A binder for the UPF0102 protein CLV89_10665, from Alphaproteobacteria, faced a surface of mixed chemistry. Nonpolar side chains on helices and strands lay beside charged residues and loops with exposed backbone, so the problem was to cover the oily patches without stranding polar groups away from water. Every structure and binding outcome here came from computation, and none from measurement.

Target sequence: MGQGGSERGRRAHIAGAAAEDVAIRAYLDRGYTLAETRWRCPHGEIDLILRNGAQVIFAEVKSSATRDKAAARITAGQMQRVMASASVFLDGEPQGQLTDVRLDVVLVWGVGEVEILENAYGHG

The starting design was a three-helix minibinder of 68 residues: NRIREELRKAMEEELKAIEEEFIEVVPELSEEEKKEIEKIEEKARKENNPFLLILALYRFIEKIREAR

This is the structural model for those sequences.
């Protein structure tokens, strides 16, 4: 029950940059490469941008003490800003708005548990 | 699962909203832009990937409005 991460004395769940680092490692372990972190444009910020060949993956990291609480941090306003920001990023890609894209949500909880919800808004 | 269902609903709502906004700019699209959006719509449909279409609609609306 009580978990110490790699640092003695930690009692809180992983959050912020540490949660993003957990998410990044999870993608790298699966063979993805990292394109950007905390990428900003006038419409907002995207937590992670990954590549798998020509495919671009936009990932939002949600962290909390538990999986269900991490999932509850998703809001409609954040989604709209991510979508507007992602559209700007794609203008710089070789295939532009025809680029193969995926939107993931990464849930991080506890002291480093992670779940990637691939294609989080797709039907299959 | 409930998380994916909630995310899917949010995506559907966003798609509906942006499509309604897009209708207002359709008359201003060039022939080239019309062909581009048609390709994107087809790809999104084939892949069941509304995210792709939403991104493109955002970008076309923004570009048309900036050009005014």
């Amino acid at each position: 029950m009580g978990q110490g991460g790699s640092e003695r004395g930690r009692r809180a769940h992983i959050a912020g940059a540490a949660a993003e680092d957990v998410a990044i490692r999870a993608y790298l372990d699966r063979g993805y490469t990292l394109a950007e972190t905390r990428w900003r444009c006038p419409h907002g910020e995207i937590d992670l941008i990954l590549r798998n060949g020509a495919q671009v993956i936009f990932a939002e990291v949600k962290s909390s003490a538990t999986r269900d609480k991490a999932a509850a941090r998703i809001t409609a306003g954040q989604m709209q800003r991510v979508m507007a920001s992602a559209s700007v990023f794609l203008d710089g890609e070789p295939q532009g708005q025809l680029t193969d894209v995926r939107l993931d949500v990464v849930l991080v909880w506890g002291v480093g548990e992670v779940e990637i919800l691939e294609n989080a808004y797709g039907h299959g | 699962n409930r998380i994916r269902e909630e995310l899917r609903k949010a995506m559907e709502e966003e798609l509906k909203a942006i499509e309604e906004e897009f209708i207002e700019v359709v008359p201003e699209l060039s022939e080239e832009e019309k062909k581009e959006i048609e390709k994107i719509e087809e790809k999104a449909r084939k892949e069941n990937n509304p995210f792709l279409l939403i991104l493109a609609l955002y970008r076309f609306i923004e570009k048309i409005r900036e050009a005014r």

Each candidate was made from, and compared with, the best design so far, called the template. Edited positions always refer to the binder.

## Candidate 1

The edits were L to E at position 7, R to K at position 8 and L to P at position 55. In the binder's first helix, L7 had rested on target I74, V105 and A120, and R8 on target H123. In the third, L55 had covered target M83, A86 and S87.

The candidate was far inferior by the score and could not be placed reliably on the target. A charge in a nonpolar patch and a proline within a helix were both plausible causes.

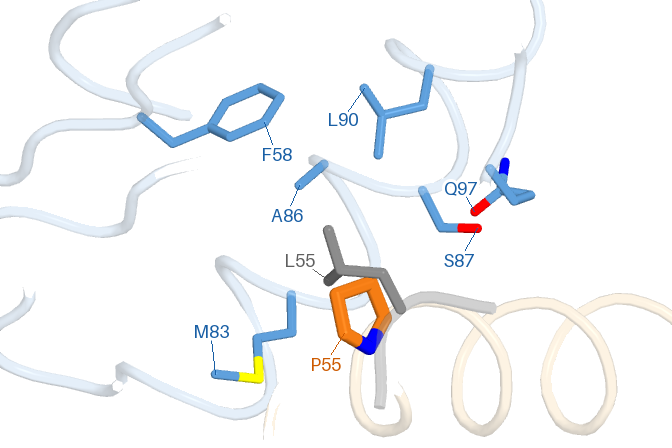
L to P at position 55, with the old side chain gray, the new one orange and target residues, including M83, A86 and S87, blue. In every panel, a dashed line is a polar contact in that particular model; some don't hold up in repeat predictions, and the text doesn't count them.

## Candidate 2

I to Y at position 40 enlarged a second-helix residue that lay against target L98. Predicted binding was essentially unchanged. The tyrosine kept that contact and hydrogen-bonded to the backbone of target Q97, but binder M11 and F51 lost their packing on target M83, so gains and losses may have cancelled.

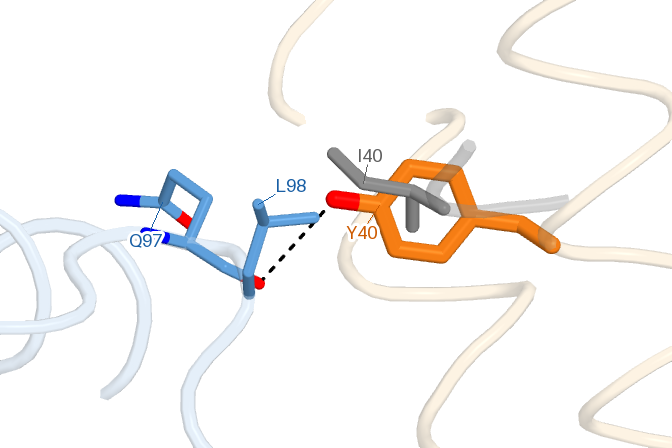
I to Y at position 40, beside target Q97 and L98.

## Candidate 3

This candidate combined E to K at position 6, M to L at position 11 and L to V at position 55. Binder E6 had lacked a steady partner, M11 had touched target M83 and Y121, and L55 had met target M83, A86 and S87.

It was predicted to bind more tightly and became the template. Binder L11 and V55 kept the same partners, K6 grazed target A71, A72 and I74, and binder K63 lost a salt bridge to target D91. More compact side chains may have fitted better around target M83, although no edit could be credited alone.

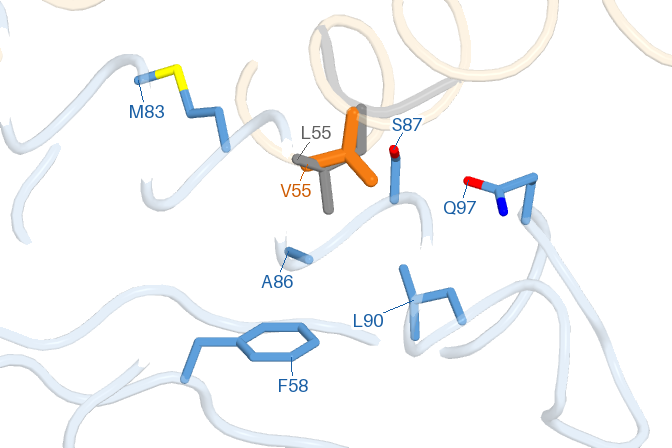
L to V at position 55, near target M83, A86 and S87.

## Candidate 4

The third helix received P to D at position 50, F to Y at position 51 and V to E at position 55. Binder P50 had brushed target Y121, F51 had nestled among target F58, M83, V101, R102 and L103, and V55 had covered target M83, A86 and S87.

The set was predicted to be severely damaging, and no dependable binding mode emerged. Burying new acids and a hydroxyl against this largely nonpolar surface was probably too costly.

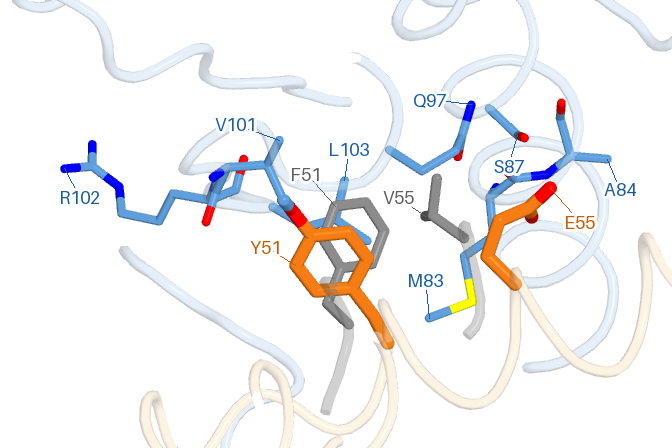
F to Y at position 51 and V to E at position 55, with target M83, S87, V101 and L103.

## Candidate 5

L to K at position 7 came with E to I at position 14 and I to V at position 40. The old residues had touched, respectively, target I74, V105 and A120; target Q80 and M83; and target Q97 and L98.

These edits were expected to reduce affinity sharply. The binder's placement became uncertain, perhaps because lysine brought a charge into the nonpolar patch around target I74.

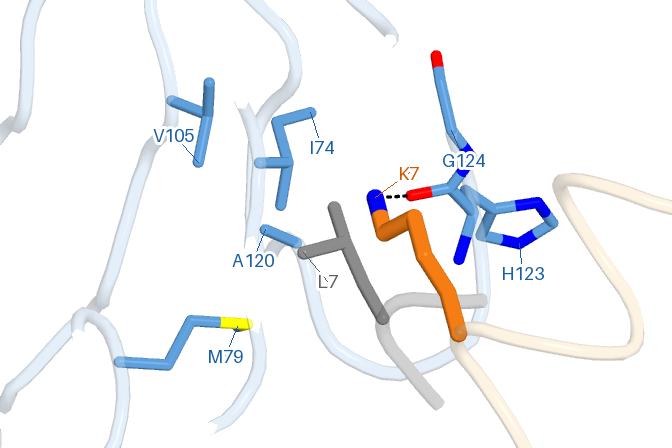
L to K at position 7, facing target I74, V105 and A120.

## Candidate 6

Here the edits were L to Y at position 7, K to M at position 39 and L to D at position 52. Binder L7 had contacted target I74, V105 and A120, while K39 had leaned on target L98 and L52 on target V101.

Much weaker binding was predicted, with no convincing arrangement of the complex. The tyrosine may have been too bulky, and aspartate was a poor chemical match for target V101.

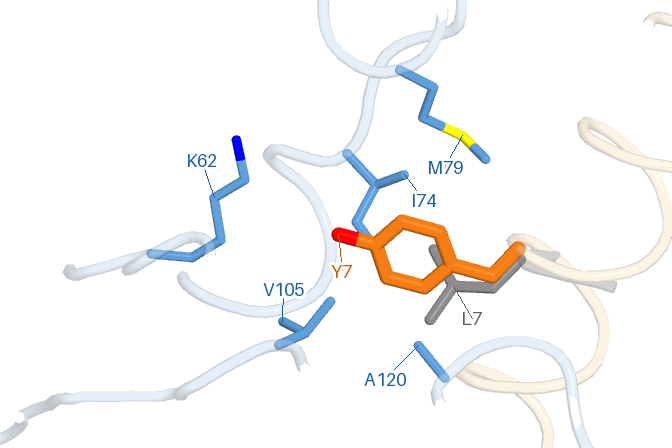
L to Y at position 7, among target I74, M79, V105 and A120.

## Candidate 7

R to S at position 2 replaced a residue with no lasting target contact. The edit was predicted to be tolerated, and the template stayed. Serine found no partner either, which probably explained the neutral result, although binder K63 regained its salt bridge to target D91.

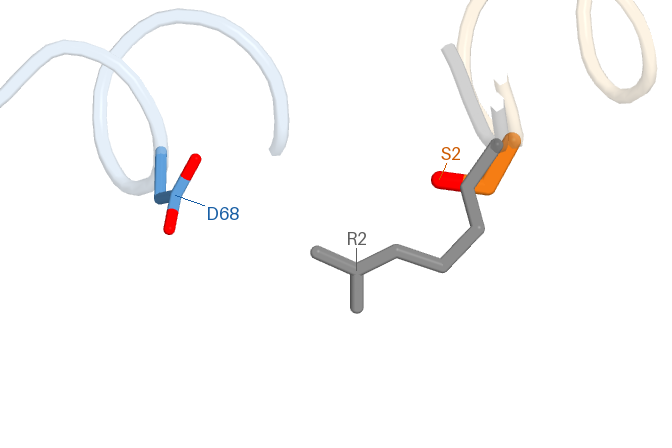
R to S at position 2, with target D68.

## Candidate 8

L to V at position 7 shortened the side chain lying on target I74, V105 and A120. The candidate was level with the template by the score and was not adopted. Valine kept target I74 and A120 and exchanged V105 for Y121, suggesting that this patch could accept a smaller aliphatic residue.

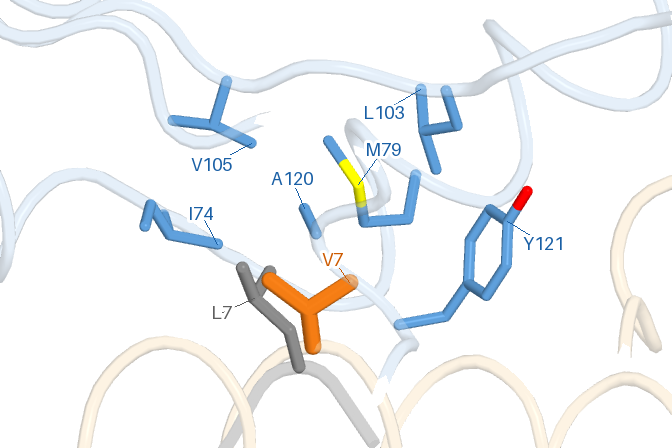
L to V at position 7, near target I74, V105, A120 and Y121.

## Candidate 9

I to L at position 23 altered a first-helix residue that made no steady contact with the target. Expected affinity stayed about the same. Leucine also remained out of contact, and the two isomers presumably served the binder equally well.

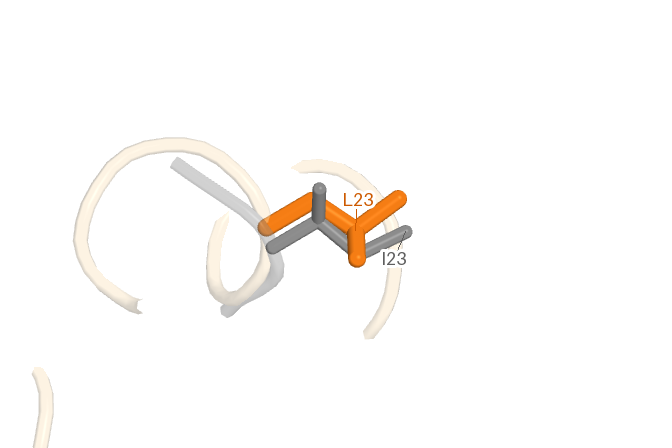
I to L at position 23, with no target residue close enough to draw.

## Candidate 10

A to I at position 10 enlarged a first-helix residue that had only skimmed target A76. The edit was predicted to stabilize the complex greatly and was carried forward in a new template.

Isoleucine packed against target A76 and M79. Nearby, binder K6 settled onto target I74 and binder L11 reached target L103. The branched nonpolar side chain probably filled space that alanine had left open and helped seat the helix.

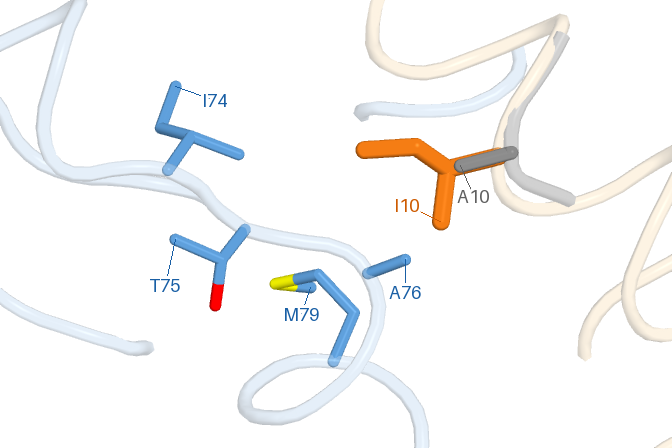
A to I at position 10, beside target A76 and M79.

## Candidate 11

L to A at position 53 trimmed a third-helix residue with no regular target partner. The candidate was predicted to bind more weakly. Alanine gained no contact, and binder R4 lost its packing on target G124. The contacts explained little, but the leucine may have supported the binder's own fold.

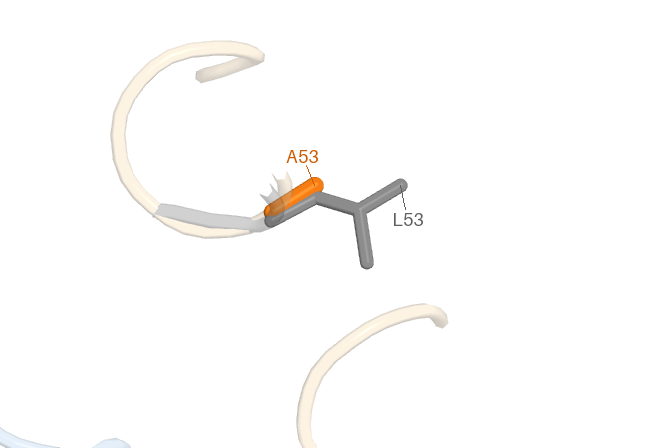
L to A at position 53, with no target residue near enough to show.

## Candidate 12

The edits were L to F at position 11, E to K at position 14 and N to Y at position 49. Binder L11 had touched target M83, L103 and Y121, and E14 target Q80 and M83. From a binder loop, N49 had hydrogen-bonded to target Y121 and the V101 backbone.

The combination was predicted to destabilize the complex strongly. Phenylalanine missed target L103, lysine shifted toward target A76 and M79 while bonding to Q80, and tyrosine merely grazed target D100. Losing the asparagine's hydrogen bonds may have contributed.

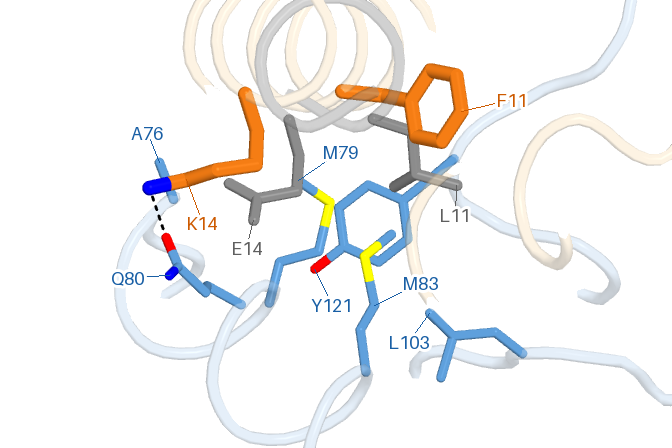
E to K at position 14 and L to F at position 11, with target M79, Q80, M83 and Y121.

## Candidate 13

R to N at position 8 joined N to W at position 48 and V to H at position 55. Binder R8 had lain on target H123, N48 had brushed target Y121 and H123, and V55 had covered target M83, A86 and S87.

By the score, this candidate was greatly inferior. Tryptophan reached target H123, but the new asparagine made only glancing contacts. Histidine left target M83 and A86 for L90 and Q97, possibly because its polar ring fitted poorly where valine had been.

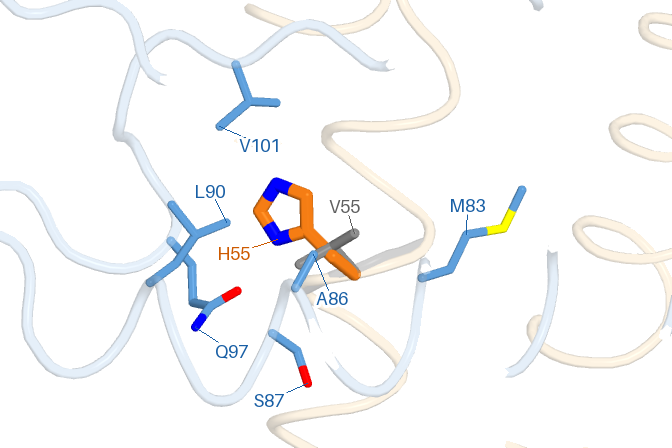
V to H at position 55, among target M83, S87, L90 and Q97.

## Candidate 14

The first helix took L to M at position 7, R to T at position 8 and I to H at position 10. Binder L7 had met target I74, V105 and A120, R8 target H123, and I10 target A76 and M79.

A large reduction in affinity was expected. Methionine kept the leucine's partners and added target Y121, but threonine hardly reached the target and histidine lost target M79. Poorer packing at positions 8 and 10 was a plausible cause.

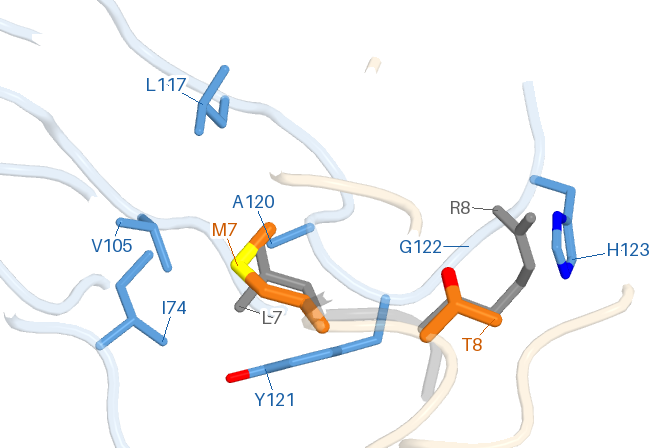
L to M at position 7 and R to T at position 8, with target I74, A120, Y121 and H123.

## Candidate 15

I to V at position 40 shortened a residue touching target Q97 and L98. The edit was predicted to be tolerated, leaving the template unchanged. Valine still packed against target L98, which was apparently sufficient.

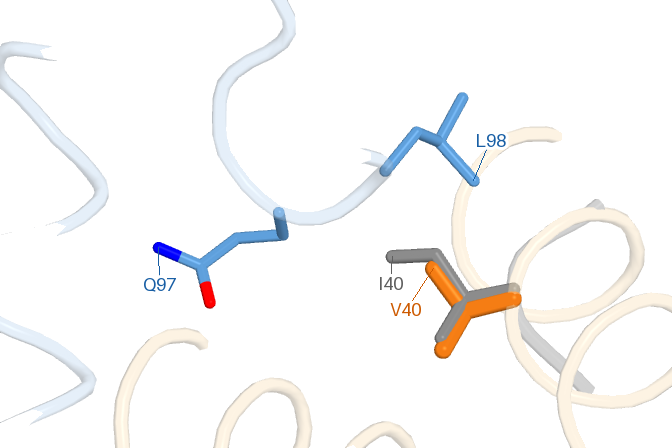
I to V at position 40, next to target Q97 and L98.

## Candidate 16

I to M at position 54, V to F at position 55 and R to H at position 59 came together. Binder I54 had touched target M83, and V55 target M83, A86 and S87. Binder R59 had lain along target S87 and Q97 and formed a salt bridge with target D91.

The candidate was predicted to bind far more weakly. Methionine kept target M83, phenylalanine extended to target F58, L90 and V101, and histidine replaced the salt bridge with a hydrogen bond. Binder L11, E14 and N49 each lost a contact, so the larger ring may have displaced the binder, compounding the loss of the charge pair.

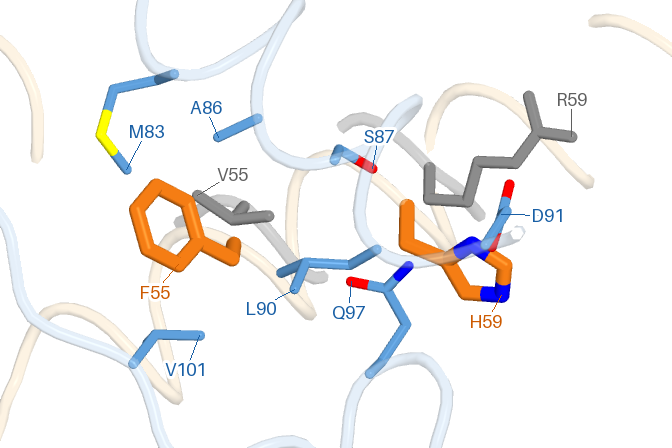
V to F at position 55 and R to H at position 59, with target F58, M83, L90 and D91.

## Candidate 17

The edits were I to A at position 3, R to E at position 4 and F to I at position 51. Binder I3 had touched target A71 and L117, and R4 had hydrogen-bonded to the backbone of target E118 and N119. Binder F51 had spanned target F58, M83, V101, R102, L103 and Y121.

Together they were predicted to be damaging. Alanine made only faint contact, glutamate had no steady partner, and isoleucine retained just target V101 and L103. Reduced packing and glutamate's inability to donate the same hydrogen bonds could each have mattered.

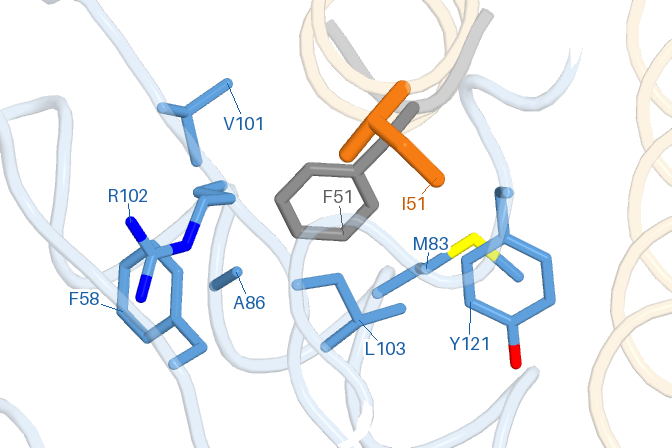
F to I at position 51, among target F58, M83, V101 and L103.

## Candidate 18

L to V at position 7 was combined with L to M at position 29 and I to V at position 40. Binder L7 had contacted target I74, V105 and A120, the loop residue L29 had no steady partner, and I40 had touched target Q97 and L98.

The edits were expected to enhance affinity, and this became the template. Binder V7 exchanged target V105 for Y121, V40 kept both partners, and M29 stayed off the target. New hydrogen bonds linked binder R8 to the target Y121 backbone and binder E14 to target Q80. Each valine edit had been neutral alone on an earlier or the same template, so a joint reseating was possible, but the cause remained unresolved.

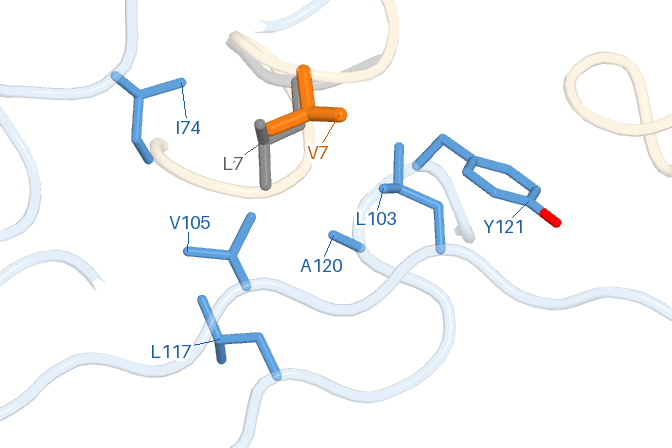
L to V at position 7, with target I74, A120 and Y121.

## Candidate 19

This candidate carried K to G at position 43, L to S at position 52 and V to S at position 55. Binder K43 had rested on target L98, L52 on target V101, and V55 on target M83, A86 and S87.

The complex was predicted to be greatly destabilized. Glycine lost its contact, and binder S52 scarcely reached target V101. Binder S55 bonded to the target S87 backbone but gave up target M83 and A86. The new bond probably could not repay the lost packing, and glycine may also have loosened the second helix.

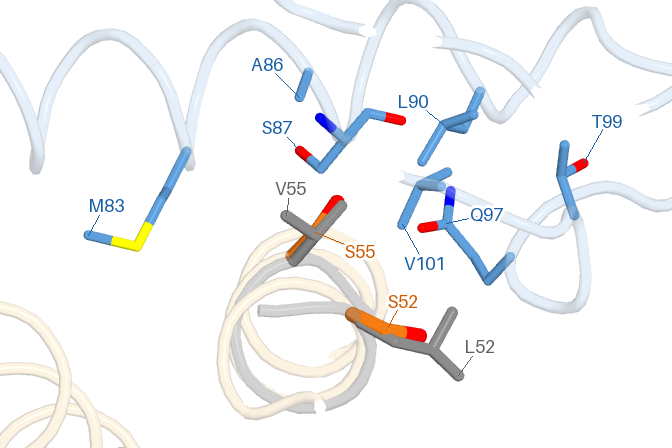
V to S at position 55 and L to S at position 52, near target M83, S87 and V101.

## The final design and what the predictions favored

Candidate 18 was the best overall and far superior to the start by the score. It carried the edits of candidates 3, 10 and 18, and its interface was predicted with confidence.

Final sequence: NRIREKVRKILEEELKAIEEEFIEVVPEMSEEEKKEIEKVEEKARKENNPFLLIVALYRFIEKIREAR

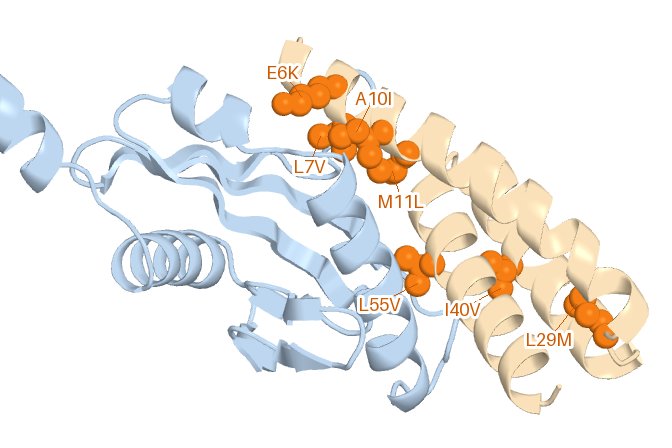
The whole final complex, with the target pale blue, the binder pale orange and side chains that differ from the start as orange spheres.

The predictions favored a nonpolar core around target M83, formed by binder L11, F51, I54, V55 and Y58, with an aromatic ring at position 51 and a compact aliphatic residue at 55. In the first helix, leucine or valine at position 7 suited the patch around target I74. The clearest single gain came from isoleucine at position 10, against target A76 and M79.

Around this core, the favored design kept hydrogen bonds from binder R4, R8 and N49 to the target backbone, a salt bridge from binder R59 to target D91, and second-helix packing on target L98, where position 40 accepted several side chains. The predictions disfavored charged or aromatic residues at positions 7 and 55, proline at 55, and polar residues at 52 and 55, although that evidence came from combined edits. They also favored keeping leucine over alanine at position 53, even without a steady target contact.